Target, an aryl-sulfate sulfotransferase from Methylocystis bryophila (possibly a single domain): MEKNLDPGPPQKRSITIAGHKTSVSLEAAFWNVLRQLALDEGSSLAALVAKVDAGRGKANLSSALRVYALERTARAE

Starting design, a 90-residue minibinder: LNNIRREIRSTRRTKRTYRRLKGRMSSQFRTLTITMLLSQLRRLRRRLRRALRNGAAGAEAEALLAEVEELEEEMEEEEEEEEERRRRAA

Here is the predicted structure of the unmutated complex.
Amino acid sequence: MEKNLDPGPPQKRSITIAGHKTSVSLEAAFWNVLRQLALDEGSSLAALVAKVDAGRGKANLSSALRVYALERTARAE
Amino acid sequence: LNNIRREIRSTRRTKRTYRRLKGRMSSQFRTLTITMLLSQLRRLRRRLRRALRNGAAGAEAEALLAEVEELEEEMEEEEEEEEERRRRAA
């Protein structure tokens, strides 16, 4: 059995956006990707989440964050 | 069941994005994403089967279960494709 490739269950974290707490559930692997992306951009994880939240449209925030992680990890022209 | 529907939509969106971008991802990240999606789908399937066993929301739960099983099958195909790609690269 391959245990090292398991992303784990969704982990719920409380993130403050524009002065309000928002609850987000993401797998540890995606939290790690988002954390690294924030470091690369010179921002906090909360700031990155707020940016994604502002641009998410109708998608829920967790879905938008997963898509963001995929898009940023997959470099496009 | 509203939470389950939301999770299915979230999983479907992530799967669609993965299929669009997989050619531009590293092998490690493709594998991580496939594993995450399968884990989510299998958890959703177990939750839906539990709801059906308890008699809750029968027809709706059966429809959602069919959606989850379809998505799971699609992601198992992606898993096989990724394993084959790795064998060819080795």

Two binder helices cover the site. Helix 1 runs along target Ala59, Arg66, Val67, Leu70, Glu71 and Ala74. Helix 2 shares target Leu70 and also meets the target's Leu5, Pro7, Pro10, Glu27, Ala29, Phe30, Val33 and Thr73.

All structures and outcomes here are computed, with no experiment behind them. Each candidate mutates the binder and is compared with the parent sequence, the best design up to that point.

## Candidate 1: Leu21→Asn

Leu21→Asn is expected to reduce affinity. In helix 1, leucine rests against target Leu70, Glu71 and Ala74. The mutant cannot be placed reliably on the target, so its contacts are unknown, but a small polar amide probably suits this largely nonpolar patch poorly.

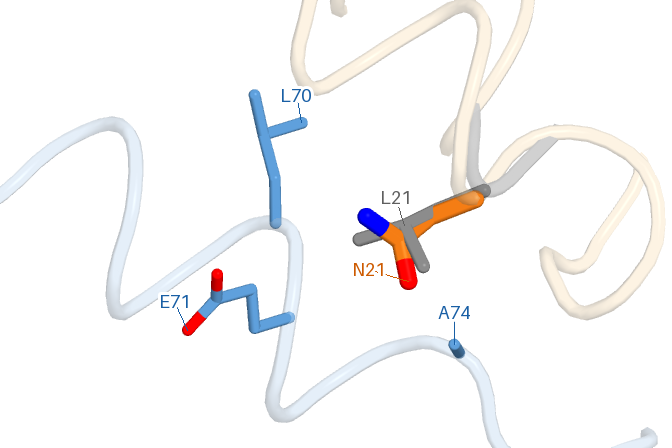
Leu21→Asn beside target Leu70, Glu71 and Ala74, with the old side chain gray, the new one orange and target residues blue. These views use one predicted model apiece and draw its polar contacts as dashes; the discussion ignores those that don't recur across predictions.

## Candidate 2: Arg24→Asp

With Arg24→Asp, predicted binding is weaker. Arginine lies on target Ala74 at the end of helix 1, while the aspartate version yields no dependable binding geometry. A short acidic side chain may be unwelcome near target Glu77.

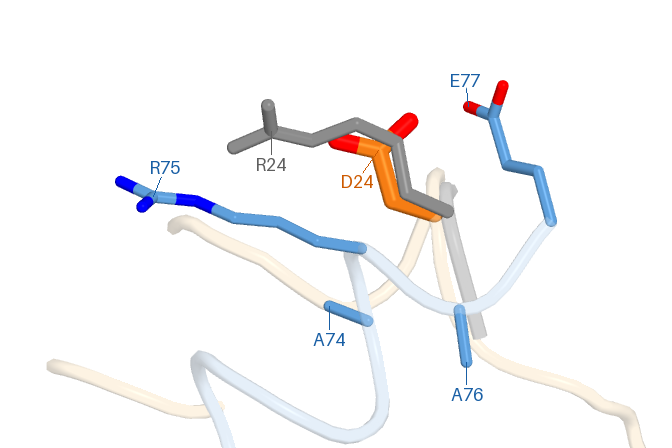
Arg24→Asp with target Ala74, Arg75, Ala76 and Glu77.

## Candidate 3: Gln28→Asp

Gln28→Asp scores above the parent sequence and is kept. Glutamine has no consistent partner, whereas aspartate sits against target Leu5, although binder Phe29 loses touch with target Val33. Aspartate often stabilizes the first turn of a helix, and may do so here in helix 2.

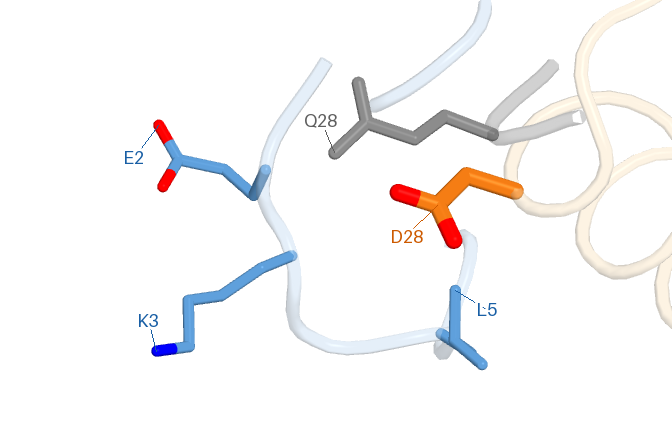
Gln28→Asp with target Glu2, Lys3 and Leu5.

## Candidate 4: Arg24→Gln

Arg24→Gln is computed to be unfavorable and is dropped. Both side chains touch target Ala74, so the contacts do not explain the difference. Arginine's length or positive charge may matter.

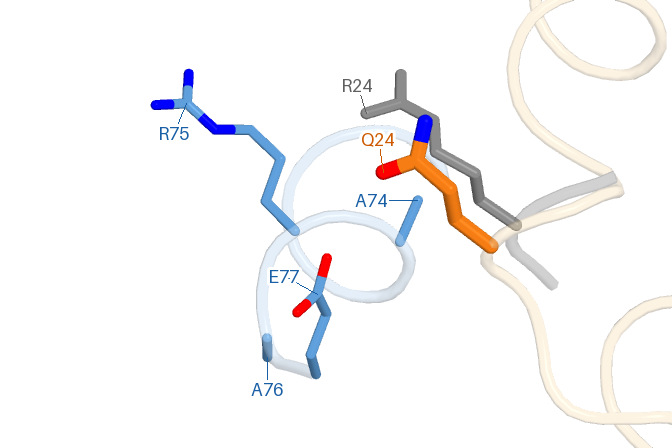
Arg24→Gln near target Ala74, Arg75, Ala76 and Glu77.

## Candidate 5: Met25→Leu

Met25→Leu is expected to enhance affinity and joins the parent sequence. This residue, in the loop between the helices, shifts its contact from target Leu70 to Ala74, and binder Phe29 regains target Val33. Leucine is less flexible than methionine and may seat the turn more firmly.

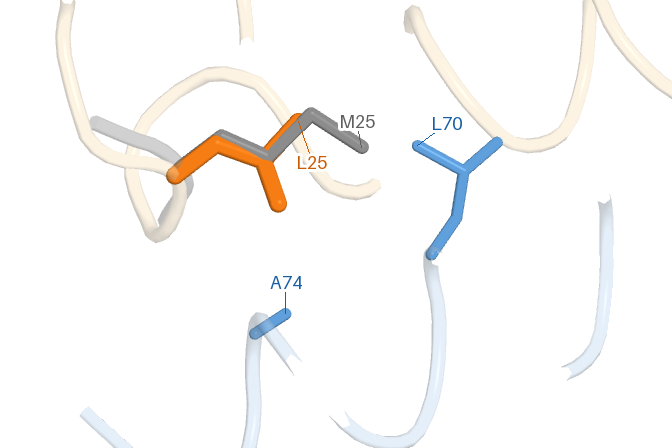
Met25→Leu with target Leu70 and Ala74.

## Candidate 6: Ser10→Arg

Ser10→Arg is inferior by the score. The helix 1 serine takes part in a backbone hydrogen bond to target Ser63, while arginine merely leans on target Asn60 and Ser63. The added bulk apparently does not repay the lost bond.

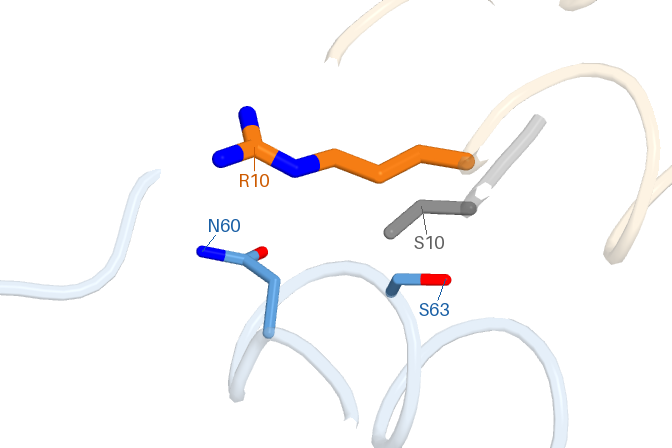
Ser10→Arg with target Asn60 and Ser63.

## Candidate 7: Arg13→Val + Arg24→Val

For Arg13→Val + Arg24→Val, predicted binding is far weaker. In helix 1, Arg13 lies across target Ala59 and Val67, but valine only grazes target Ser63 and Val67. Val24 still meets target Ala74, and binder Thr14 picks up target Arg66. Shortening either arginine could be costly, and the pair does not separate their effects.

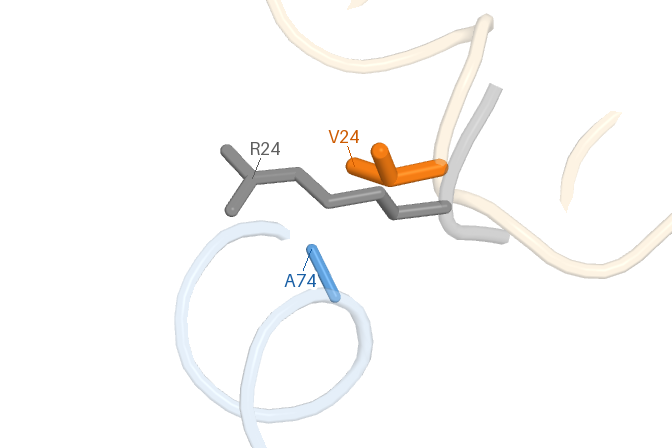
Arg24→Val with target Ala74.

## Candidate 8: Leu21→Lys

Leu21→Lys scores far below the parent sequence. Lysine keeps target Glu71 and Ala74 but gives up target Leu70, and a new contact between binder Thr14 and target Arg66 does not compensate. As with asparagine, the likely problem is a polar group replacing hydrophobic packing, even with a glutamate nearby.

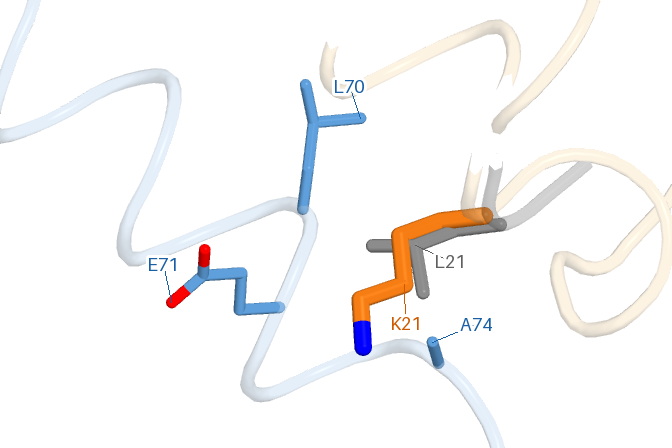
Leu21→Lys with target Leu70, Glu71 and Ala74.

## Candidate 9: Leu32→Ile + Met36→Val

Leu32→Ile + Met36→Val leaves predicted affinity about the same, and the parent sequence stands. On helix 2, Ile32 retains target Leu5 and Ala29 while trading target Asp6 and Pro7 for Asn4. Val36 retains target Pro7, Glu27 and Phe30 but falls short of Arg66. This face seems to tolerate other aliphatic shapes, though opposing effects could be cancelling.

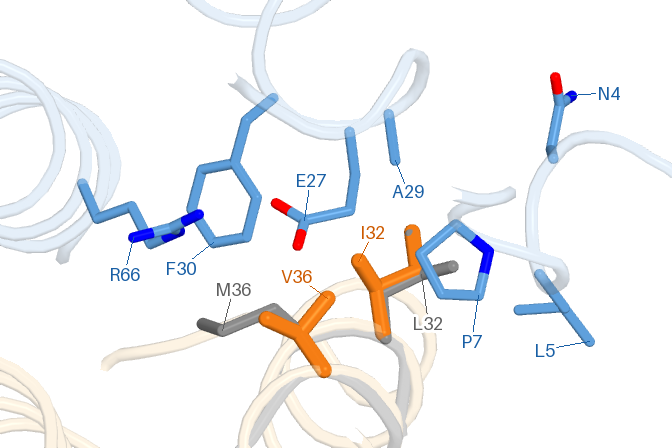
Leu32→Ile + Met36→Val with target Asn4, Leu5, Pro7, Glu27, Ala29, Phe30 and Arg66.

## Candidate 10: Asp28→His

Asp28→His is expected to reduce affinity, so aspartate stays. Histidine also touches target Leu5, so that contact alone cannot account for aspartate's advantage. A preference for a small acidic residue at the helix start would fit both this result and glutamine's.

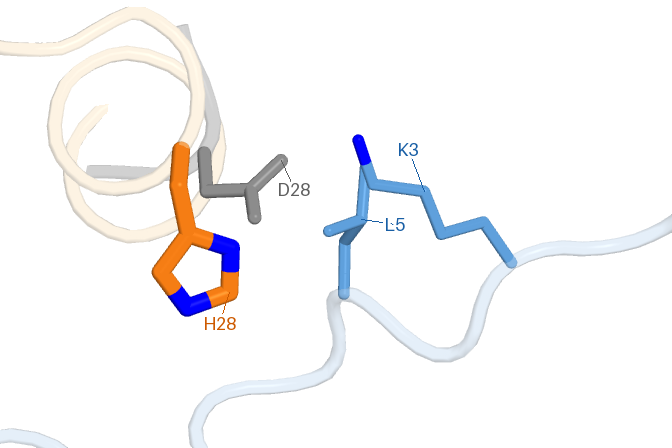
Asp28→His with target Lys3 and Leu5.

## Candidate 11: Tyr18→Leu

Tyr18→Leu is computed to be roughly neutral and is not adopted. The helix 1 tyrosine only brushes target Leu70, and leucine has no lasting partner. Binder Arg13 gains a hydrogen bond to target Ser63 without evident benefit. Position 18 appears peripheral.

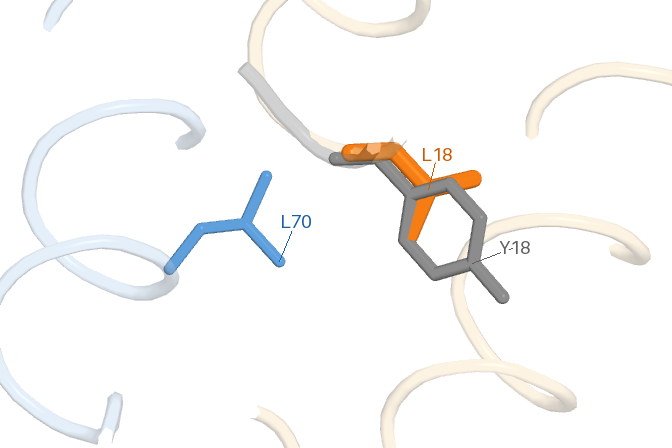
Tyr18→Leu with target Leu70.

## Candidate 12: Leu21→Tyr

Predicted binding is weaker with Leu21→Tyr. The ring meets target Glu71 and Ala74 but misses Leu70. Binder Leu25 gains target Thr73, while the salt bridge from binder Arg20 to target Glu71 disappears. Position 21 seems to need leucine's shape as well as its nonpolar character.

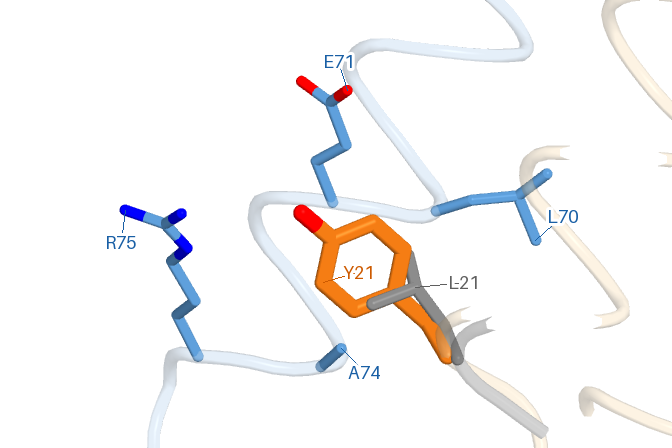
Leu21→Tyr with target Leu70, Glu71, Ala74 and Arg75.

## Candidate 13: Thr14→Val

Thr14→Val is superior by the score and is carried forward. In helix 1, threonine hydrogen-bonds to target Ser63, whereas the similarly shaped valine nestles against target Ser63 and Arg66. Replacing the hydroxyl with a methyl plausibly gains more in nonpolar packing than the hydrogen bond was worth.

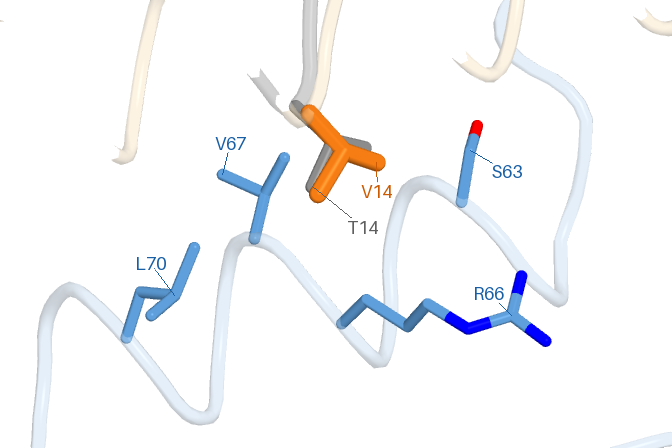
Thr14→Val with target Ser63, Arg66, Val67 and Leu70.

## Candidate 14: Phe29→Met + Ser39→Asn

Phe29→Met + Ser39→Asn is computed to be favorable, and both mutations enter the parent sequence. On helix 2, phenylalanine presses against target Phe30, Val33, Ala69, Leu70 and Thr73, while methionine makes only light contact with these and none with Ala69. Asn39 skims target Pro7, where serine had no regular partner.

Elsewhere, binder Ser10 gains a hydrogen bond to target Asn60, and the backbone of binder Gly23 gains one to target Arg75. Less bulk at position 29 may let helix 1 settle, but neither mutation can be credited alone.

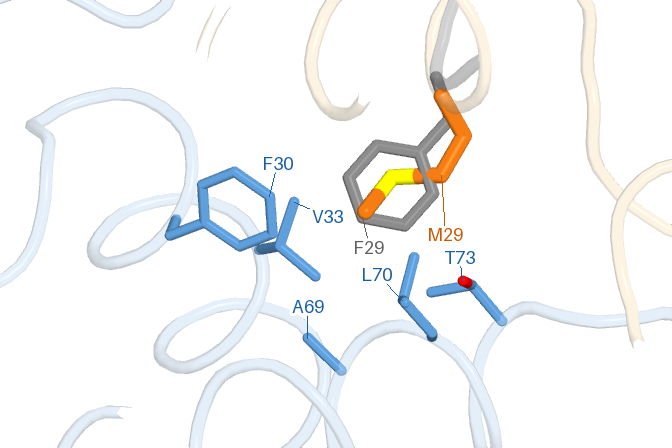
Phe29→Met with target Phe30, Val33, Ala69, Leu70 and Thr73.

## Candidate 15: Arg24→Ile

Arg24→Ile scores below the parent sequence. Arginine now extends over target Ala74, Arg75 and Glu77, and both its side chain and its backbone hydrogen-bond to the backbone of target Arg75. Isoleucine keeps only target Ala74, and the bond from binder Gly23 is lost too. Every replacement tried here lacks arginine's reach and charge, which may be what the target's tail requires.

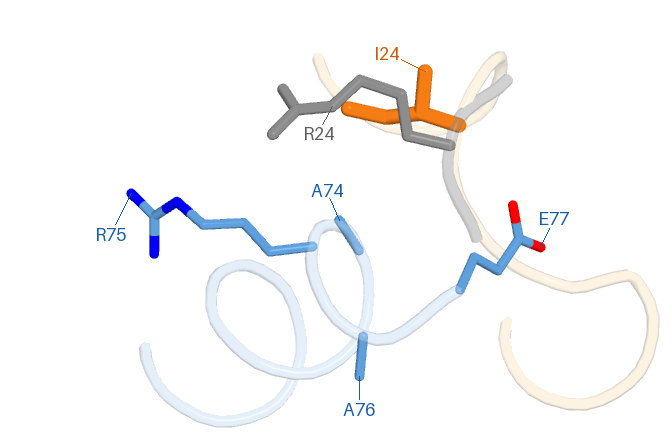
Arg24→Ile with target Ala74, Arg75, Ala76 and Glu77.

## Candidate 16: Met29→Tyr

Met29→Tyr is inferior by the score and is set aside. Tyrosine sits more firmly on target Val33 and Thr73 but gives up methionine's light contact with target Phe30 and Leu70. Binder Ser10 also loses its bond to target Asn60. A rigid, hydroxyl-bearing ring may shift how the helices lie.

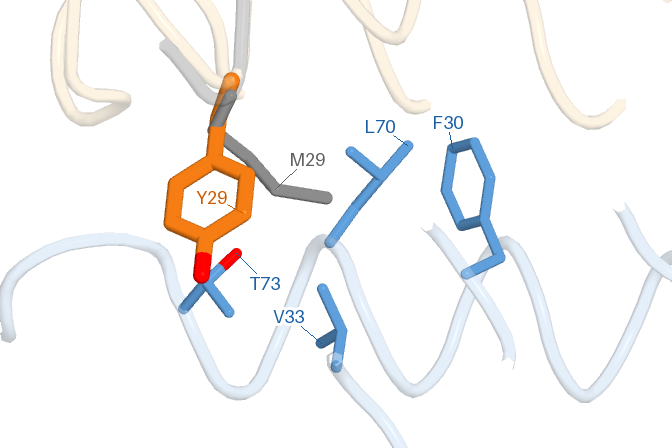
Met29→Tyr with target Phe30, Val33, Leu70 and Thr73.

## What the target wants

The best design carries Thr14→Val + Met25→Leu + Gln28→Asp + Phe29→Met + Ser39→Asn. It scores far above the start, and its interface is modelled with confidence.

Final sequence: LNNIRREIRSTRRVKRTYRRLKGRLSSDMRTLTITMLLNQLRRLRRRLRRALRNGAAGAEAEALLAEVEELEEEMEEEEEEEEERRRRAA

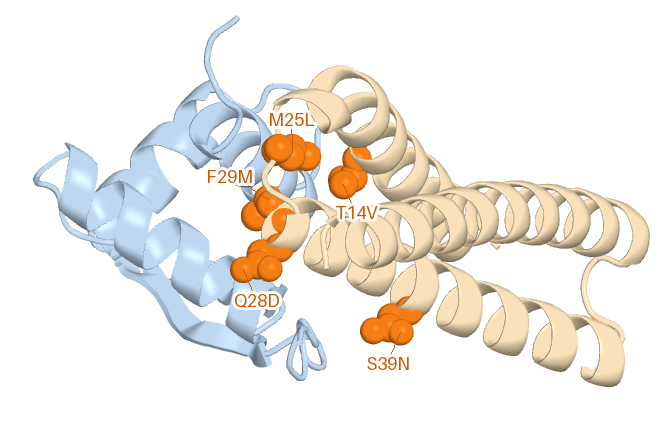
The final complex, with the target pale blue, the binder pale orange and side chains that differ from the start as orange spheres.

The predictions favor moderately sized aliphatic residues along the target's last helix: binder Val14 against target Ser63 and Arg66, and binder Leu21 and Leu25 over target Leu70 and Ala74. Polar groups hold the edges, with binder Ser10 bonding to target Asn60, binder Arg20 pairing with target Glu71 and binder Arg24 gripping the target's tail. Binder Arg13 also contacts the target, but was only mutated in a pair.

On helix 2, they favor Asp28 beside target Leu5, despite the like charge of target Glu2 nearby, and the Met29 and Asn39 combination. Binder positions 32 and 36 cover the surface around target Pro7 and appear to accept more than one aliphatic pairing.

The predictions argue against polar or aromatic replacements for binder Leu21, shorter side chains at position 24, arginine at 10, histidine at 28 and tyrosine at 29.